Minibinder mutants against a Chromohalobacter NodB homology domain-containing protein

This site on the NodB homology domain-containing protein from Chromohalobacter asks a binder to satisfy two kinds of chemistry at once: a surface rich in arginines and an adjoining patch of leucines, valine and aromatic rings. All structures and effects described here come from computation, not from experiment.

Target sequence: MTRQARVEGEPQRPSAFMISLDFELHWGMSDIVTTPEHPYVRRLLGARRAVPAMLDLFRERHIRATWATVGYLFAEDRETLKRFSPGRRPHYANPALDNYRLTIGDDEASDPLHYARSLVDLIAQTPGQEIASHTFSHYYCHEEGQTPEDFKADLAAAMAIAEHAGHRLSSLVLPRNQVDEDYLATIREVGFRCYRGNPQRAGFSRHQRDATFRRALRLLDSYVDLTGHHGTKWRDLKGDPLDIPASMFLRPRRGIPQLDALRLRRIKKAMRRAAKRGEIFHLWWHPHNFGDATDAHLRDLSSIIGYFQSLSIEYDMRSMSMGDVLMRHEQVTTAPSTT

Starting minibinder, 94 residues: GSSDDDDDDLDAKLESAGPAAFTRELIIGIPRHYKMKAAANGNDPDYLHIVDLLEKALDPKITEAEQKGYLAEILAEHPDLPDSIKALLETMIQ

The predicted pose of the binder on its target:
Amino acid sequence: MTRQARVEGEPQRPSAFMISLDFELHWGMSDIVTTPEHPYVRRLLGARRAVPAMLDLFRERHIRATWATVGYLFAEDRETLKRFSPGRRPHYANPALDNYRLTIGDDEASDPLHYARSLVDLIAQTPGQEIASHTFSHYYCHEEGQTPEDFKADLAAAMAIAEHAGHRLSSLVLPRNQVDEDYLATIREVGFRCYRGNPQRAGFSRHQRDATFRRALRLLDSYVDLTGHHGTKWRDLKGDPLDIPASMFLRPRRGIPQLDALRLRRIKKAMRRAAKRGEIFHLWWHPHNFGDATDAHLRDLSSIIGYFQSLSIEYDMRSMSMGDVLMRHEQVTTAPSTT
Amino acid sequence: GSSDDDDDDLDAKLESAGPAAFTRELIIGIPRHYKMKAAANGNDPDYLHIVDLLEKALDPKITEAEQKGYLAEILAEHPDLPDSIKALLETMIQ
């Protein structure tokens, strides 16, 4: 059977290499990093060095990315943060999740774990970088004690504080990938146009009730190709807000050279397959994942980008933010779909 | 979904466990993966053999030399294993 040839000469959407980053500082790890002496504090502070270094690399190599930023980080000081904090707040059954309970300093100079306005400004000034939301308070959609009304208030606050800082947001990433289909209408209503959905890997989600097994399998998939390709076809992008699924997490180094290299090989192989198939490969991580061994992590990223550049030459793969993918998707759809 | 599905939580927990414990956590997933593949493929004896050897290798009562022996047997008996799984098992033998 002869394979059906593509229609030559028609414009087609190129394969894409996407990067999204969950920019949180302490706000994303407050339930784990509970004291100033916690060893992970160094990684969180290290994120403040890692951000400018990643931006330099992205600028030099012409890489576009999305920075899903916790709303708290748009505040210049505690007065601004109080002004924009919603009156309606979630009452999580697990009180460790409640970021509104944290005692914080007055501003970025006195409390570099909880403020990052200077870094938000630097990201926004860097060509190709999209500022996006990671909710206002690092909101946990799947946790007991929150409500849809709490979620709406949080997202409205996220939009308002970003607008105060000069940014109109289109893209959203939900903390800890806690996507709730019942919340999608609220996301669109507040004004977000797209979000990062979870990979369609049925083998990992809810296969086992044993948390140890799920954790081990998720970890293994970062190093070993057990689930196949994670690229997304352009025709499979759906929804309003548009679901732009993650492909892979760029897991931090463990200092085991063979495993560190294996995880990079895993990413490069998945990216190449997406390039060959005209698909979107969506890599994601956190700035604080680069907060320790920062030079080594930047070398890893430079290696991934170098491989992308070879795929760009060979297959016309493009660097895109979530906003770029949204724009390309809308350009192909010239009118509201009737289905 | 629960927060135990979050990659950030997993990485924070594993950071304190050290390199050897981290590598063992990776390998725990392999026998369960092959149990699932065996069940999906009519209890394929090659998948079940891999499971058997890995479970022996993960037994806390055996010596390091015995563990490496079981891992080496997997590599010898199952040359068609994916290259990434071979590399992981070879890391454990080192």
């Amino acid at each position: 059977m002869t394979r059906q040839a593509r229609v030559e000469g028609e414009p087609q959407r190129p394969s894409a290499f996407m990067i999204s980053l969950d920019f949180e500082l302490h706000w994303g790890m407050s339930d784990i990093v509970t004291t100033p002496e916690h060893p992970y504090v160094r990684r969180l502070l290290g994120a403040r060095r890692a951000v400018p270094a990643m931006l330099d690399l992205f600028r030099e190599r012409h890489i576009r990315a999305t920075w899903a930023t916790v709303g708290y980080l748009f505040a210049e000081d505690r007065e601004t943060l109080k002004r924009f904090s919603p009156g309606r707040r979630p009452h999580y059954a697990n009180p460790a999740l409640d970021n509104y309970r944290l005692t914080i300093g007055d501003d970025e100079a006195s409390d570099p774990l909880h403020y990052a306005r200077s870094l938000v400004d630097l990201i926004a000034q860097t060509p190709g970088q999209e500022i996006a939301s990671h909710t206002f308070s690092h909101y946990y959609c799947h946790e007991e004690g929150q409500t849809p009304e709490d979620f709406k208030a949080d997202l409205a606050a996220a939009m308002a504080i970003a607008e105060h800082a000069g940014h109109r947001l289109s893209s959203l990433v939900l903390p800890r990938n806690q996507v709730d289909e019942d919340y999608l209408a609220t996301i669109r209503e507040v004004g977000f146009r797209c979000y990062r959905g979870n990979p369609q890997r049925a083998g990992f989600s809810r296969h086992q009730r044993d948390a140890t097994f799920r954790r081990a399998l998720r970890l293994l998939d970062s190093y070993v190709d057990l689930t196949g390709h994670h690229g997304t076809k352009w025709r499979d992008l759906k929804g309003d807000p548009l679901d732009i699924p993650a492909s892979m997490f760029l897991r931090p180094r463990r200092g085991i050279p063979q495993l560190d290299a294996l995880r990079l090989r895993r990413i490069k192989k998945a990216m190449r397959r997406a390039a060959k198939r005209g698909e979107i490969f969506h890599l994601w991580w956190h700035p604080h994942n680069f907060g320790d061994a920062t030079d080594a992590h930047l070398r890893d990223l430079s290696s991934i980008i170098g491989y992308f550049q070879s795929l760009s030459i060979e297959y016309d793969m493009r660097s895109m933010s979530m906003g770029d993918v949204l724009m390309r998707h809308e350009q192909v759809t010239t009118a509201p779909s009737t289905t | 979904g629960s927060s135990d599905d979050d990659d950030d939580d997993l990485d924070a927990k594993l950071e304190s466990a050290g390199p050897a414990a981290f590598t063992r956590e990776l390998i725990i997933g392999i026998p369960r993966h092959y149990k699932m593949k065996a069940a999906a493929n009519g209890n394929d004896p090659d998948y079940l053999h891999i499971v058997d050897l890995l479970e022996k290798a993960l037994d806390p009562k055996i010596t390091e030399a015995e563990q490496k022996g079981y891992l080496a047997e997997i590599l010898a008996e199952h040359p068609d294993l994916p290259d990434s799984i071979k590399a992981l098992l070879e890391t454990m033998i080192q």

The binder's acidic N-terminal loop and helix 1 face the arginines, while helices 2 and 5 cover the hydrophobic patch. Every mutation is in the binder and is made on the baseline, the best design so far.

When introduced into this binder, isoleucine in place of Asp9 is predicted to improve binding. In helix 1, the aspartate rests against target Ile32, whereas isoleucine also reaches target Met29 and Arg176. Binder Asp6 loses its salt bridge to that arginine, and binder Asp8 loses some contacts. An uncharged residue probably suits this partly greasy spot. Ile9 joins the baseline.

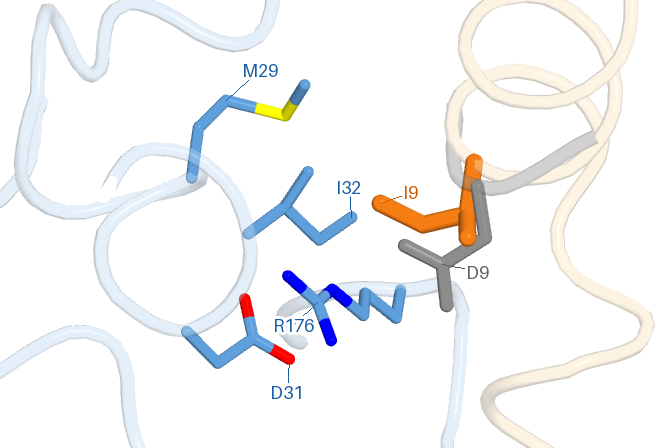
Isoleucine (orange) in place of Asp9 (gray), with target Met29, Ile32 and Arg176 in blue. These views use one predicted model apiece and draw its polar contacts as dashes; the text goes by what most predictions agree on, which may be fewer bonds.

With glycine in place of Leu88, predicted recognition of the target is far poorer than in the baseline. The leucine only grazes target Leu220, Val224, Leu259 and Leu262, yet the mutant cannot be placed reliably on the target. Glycine may destabilize helix 5 or leave a packing void. Leu88 stays.

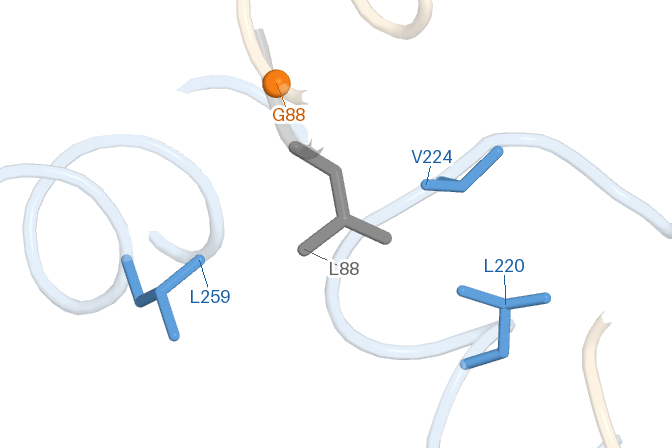
Glycine in place of Leu88, overlaid on the baseline pose, with target Leu220, Val224 and Leu259.

Introduce asparagine in place of Ser2, glutamine in place of Asp5 and tryptophan in place of Ile28, and predicted binding hardly shifts. Position 5 loses salt bridges to target Arg214 and Arg218, and the tryptophan only brushes target Ala216, where isoleucine packed. New hydrogen bonds elsewhere may compensate, but the individual effects cannot be separated. None is kept.

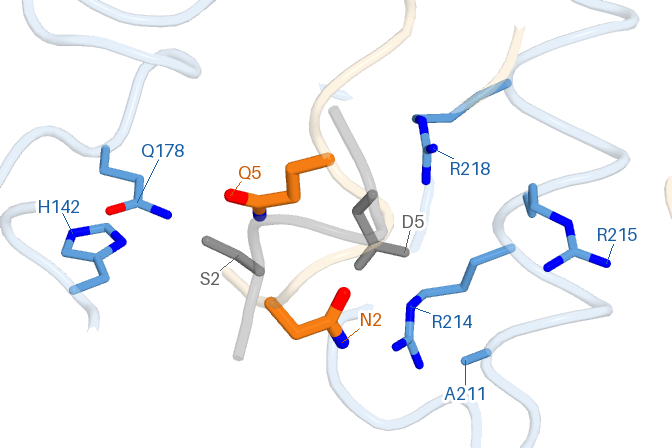
Glutamine in place of Asp5 and asparagine in place of Ser2, with target His142, Arg214 and Arg218.

Alanine in place of Arg32 improves modelled binding. This helix 2 position gives up a salt bridge to target Asp210, keeps its contact with target Phe213 and gains one with Leu217. A small nonpolar residue seems to fit that surface better than a long charged one. Ala32 is carried forward.

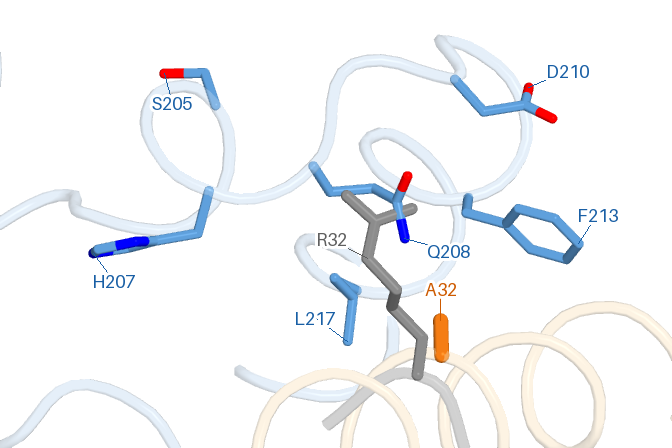
Alanine in place of Arg32, with target Asp210, Phe213 and Leu217.

In the mutant with glutamine in place of Thr91, computed recognition about equals the baseline's. The helix 5 side chain moves from target Leu259 to Ile256, and binder Ala87 loses contact with target Leu262, apparently at little net cost. Thr91 remains.

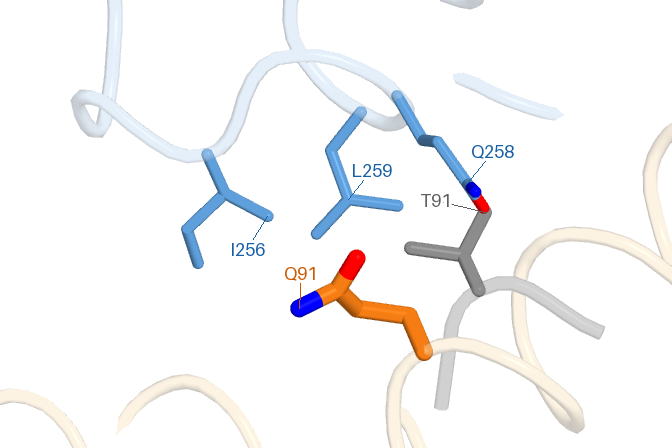
Glutamine in place of Thr91, with target Ile256, Gln258 and Leu259.

Put valine in place of Leu88 and the prediction is an improvement in binding. Valine makes only glancing contact with target Val224, Leu259 and Leu262, and nothing new forms, so the contacts do not explain the gain. Given the glycine result, the position may need a hydrophobic side chain but accommodate a compact one best. Val88 enters the baseline.

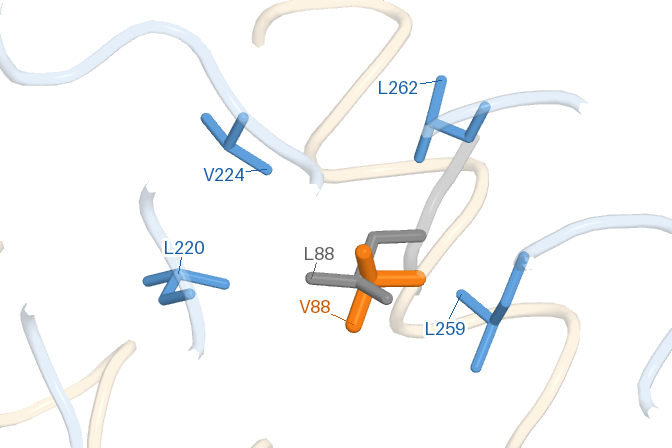
Valine in place of Leu88, with target Leu220, Val224, Leu259 and Leu262.

Tyrosine in place of Glu15 has essentially no effect on predicted binding. In helix 1, glutamate forms salt bridges with target Arg42 and Arg43 but lies near the target's negative Asp292. Tyrosine loses the bridges, hydrogen-bonds to that aspartate and still lies against target Tyr40 and Arg43. The trade looks even, and Glu15 stays.

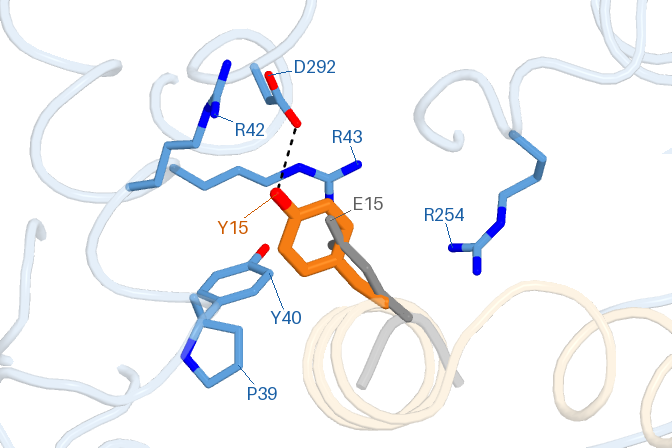
Tyrosine in place of Glu15, with target Tyr40, Arg42, Arg43 and Asp292.

With glutamine in place of Ile9, expected recognition is level with the baseline. Both side chains lean on target Ile32 and Arg176, suggesting that the earlier gain owes more to removing aspartate than to adding hydrophobicity. Ile9 is retained.

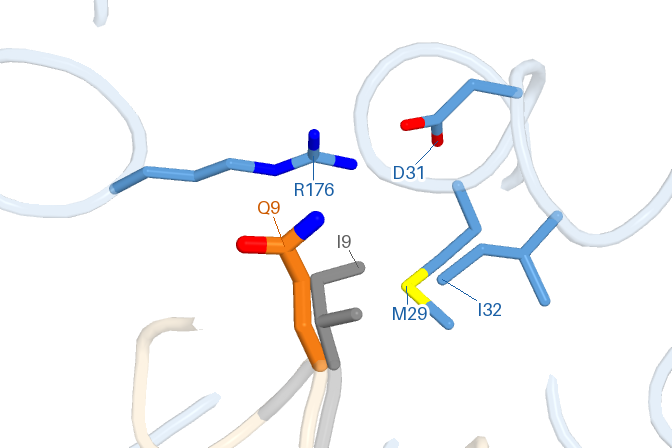
Glutamine in place of Ile9, with target Met29, Asp31, Ile32 and Arg176.

Introduce isoleucine in place of Glu15 and there is no real shift in computed binding. Isoleucine touches only target Arg43, while binder Ala12 gains contact with target Met29. As with tyrosine, relief from repulsion by target Asp292 may offset the lost salt bridges. The baseline is unchanged.

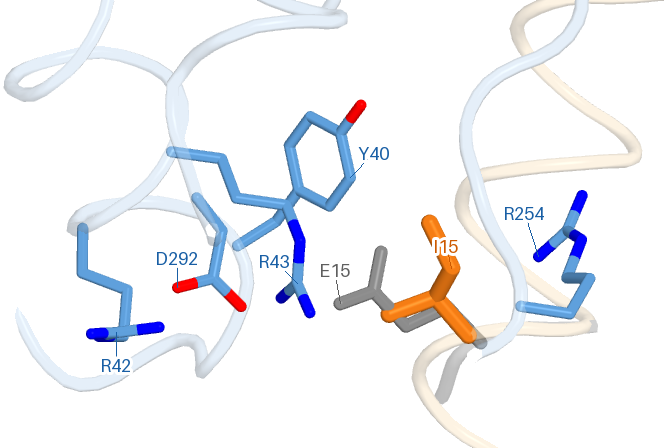
Isoleucine in place of Glu15, with target Tyr40, Arg42, Arg43 and Asp292.

Placed in helix 2, tryptophan in place of Glu25 is predicted to impair binding. Glutamate pairs with target Arg215 and lies against Ala216 and Leu219. The indole instead contacts target Thr212, Arg215 and Ala216, losing both the salt bridge and the leucine contact. The bulky ring may fit poorly here. Glu25 stays.

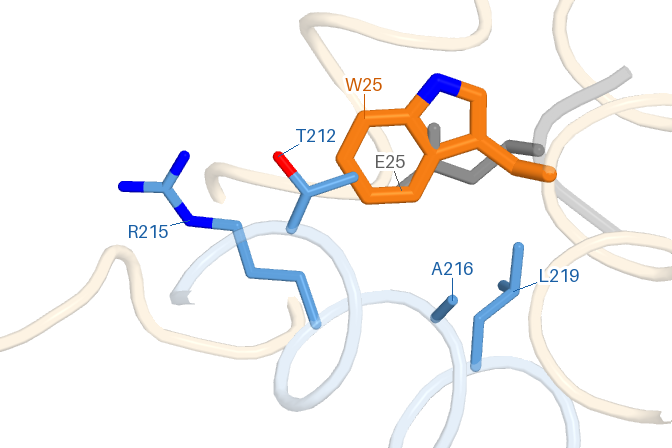
Tryptophan in place of Glu25, with target Thr212, Arg215, Ala216 and Leu219.

In the mutant carrying asparagine in place of Asp11, modelled recognition roughly matches the baseline's. The amide keeps contact with target Pro252 but loses salt bridges to Arg251 and Arg254, while binder Leu14 meets target Leu219. This charge appears dispensable, but the mutation is not adopted.

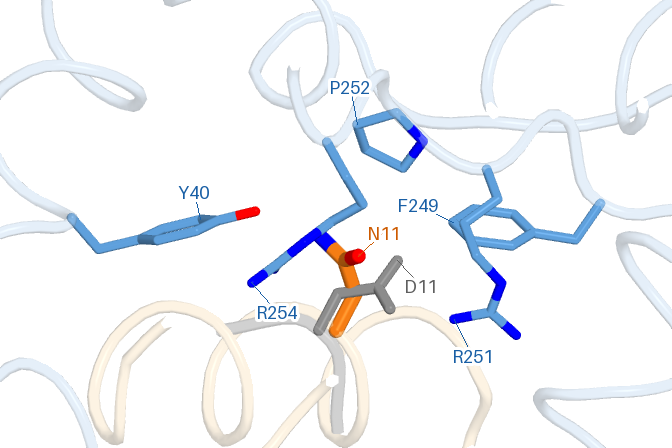
Asparagine in place of Asp11, with target Arg251, Pro252 and Arg254.

Combine glutamine in place of Ser16, leucine in place of Pro31 and aspartate in place of Ser84, and predicted binding improves. Position 16 still skims target His38 and Pro39. Leu31 lightly touches target Phe213, and removing proline may steady helix 2, where binder Met36 now meets target Leu217. Position 84 stays against target Val224, leaves Leu262 and gains a hydrogen bond to the backbone of target Asp225. No single mutation can be credited, and all three are carried forward.

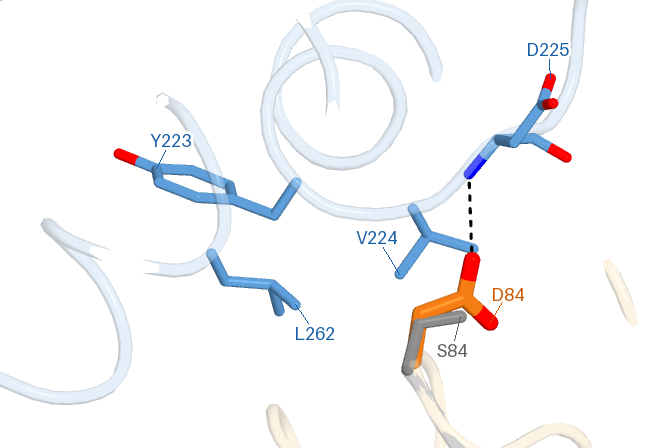
Aspartate in place of Ser84, with target Val224, Asp225 and Leu262.

Arginine in place of Glu25 leaves expected binding about where it was. It sets a positive charge near target Arg215, where there was a salt bridge, but preserves packing against target Ala216 and Leu219. Tryptophan's penalty therefore more likely reflects shape or lost packing than lost charge. Glu25 is retained.

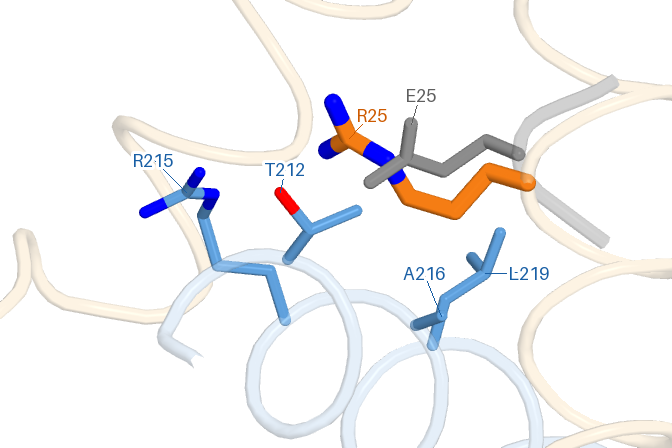
Arginine in place of Glu25, with target Arg215, Ala216 and Leu219.

With tyrosine in place of Asp6, predicted recognition is on a par with the baseline. This loop position keeps its contact with target Arg176 and adds Trp284 and His286, hydrogen-bonding to the histidine. Binder Asp4 loses its salt bridge to target Arg214, which may cancel any benefit. Asp6 remains.

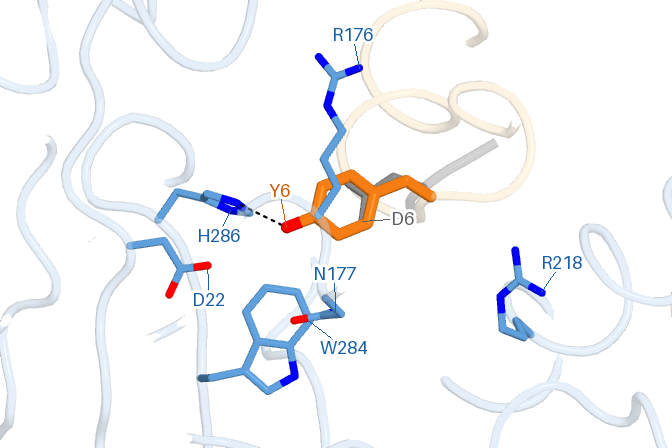
Tyrosine in place of Asp6, with target Arg176, Trp284 and His286.

Introduce isoleucine in place of Thr91 and modelled binding scarcely moves. The side chain stays against target Gln258 and exchanges Ile256 for Leu259, one hydrophobic partner for another. Thr91 is kept.

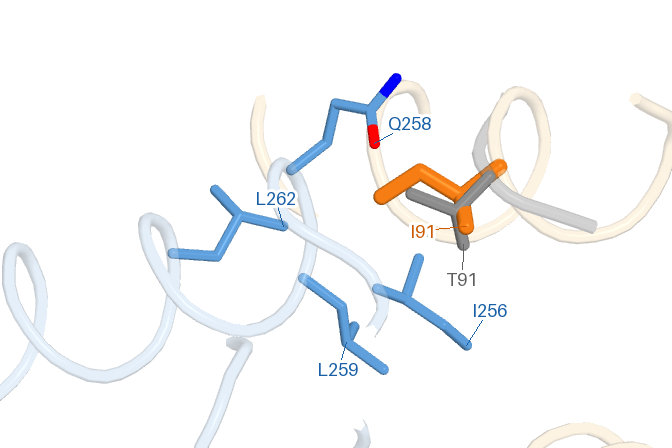
Isoleucine in place of Thr91, with target Ile256, Gln258 and Leu259.

At the binder's C-terminus, methionine in place of Gln94 has no appreciable effect on computed binding. Either residue only brushes target Gln258, so the position is probably too peripheral to matter much. Gln94 stays.

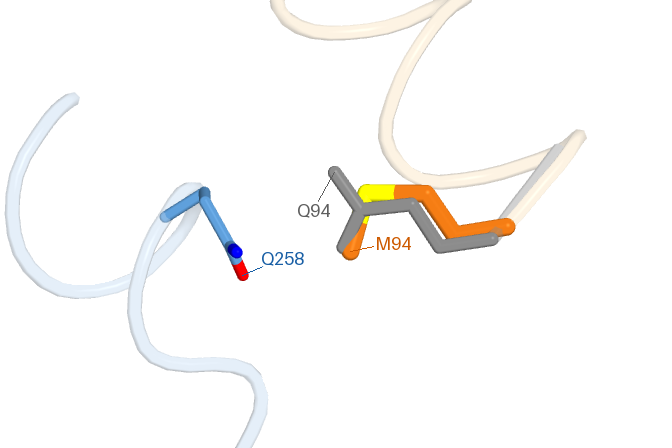
Methionine in place of Gln94, with target Gln258.

The best design overall carries Ile9, Gln16, Leu31, Ala32, Asp84 and Val88. It is predicted to bind far better than the start, and its interface is modelled with confidence.

Final sequence: GSSDDDDDILDAKLEQAGPAAFTRELIIGILAHYKMKAAANGNDPDYLHIVDLLEKALDPKITEAEQKGYLAEILAEHPDLPDDIKAVLETMIQ

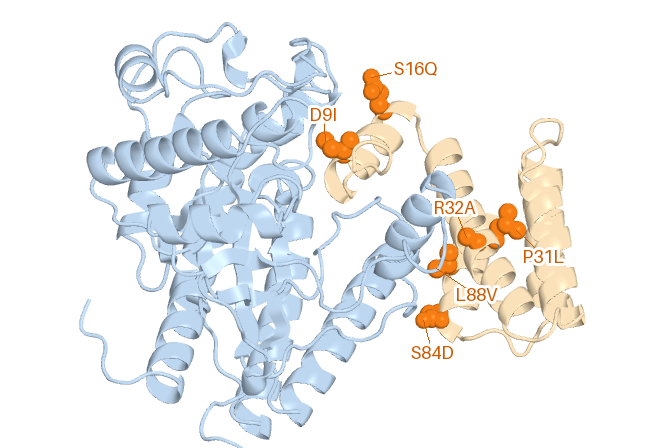
The final complex, with the target pale blue, the binder pale orange and side chains that differ from the start as orange spheres.

For this target, the predictions favor an acidic segment paired with a hydrophobic helical face. Binder Asp4, Asp5, Asp7, Asp11 and Glu15 meet the target's arginines, although the charge at 11 or 15 can be removed with little effect. Binder Phe22 and Leu26, not varied here, cover target Leu219 and Tyr223, while helix 5 lies along target Val224 and Leu262.

The preferred binder side chains are an uncharged residue at 9, a small nonpolar one at 32, a compact hydrophobic one at 88, and a flexible one at 25 that keeps contact with target Leu219. Gln16, Leu31 and Asp84 are favored as a set. The predictions argue against aspartate at 9, tryptophan at 25, arginine at 32 and, above all, glycine at 88. They also caution against judging a residue by its contacts alone, since a salt bridge can be expendable while a side chain that hardly reaches the target matters greatly.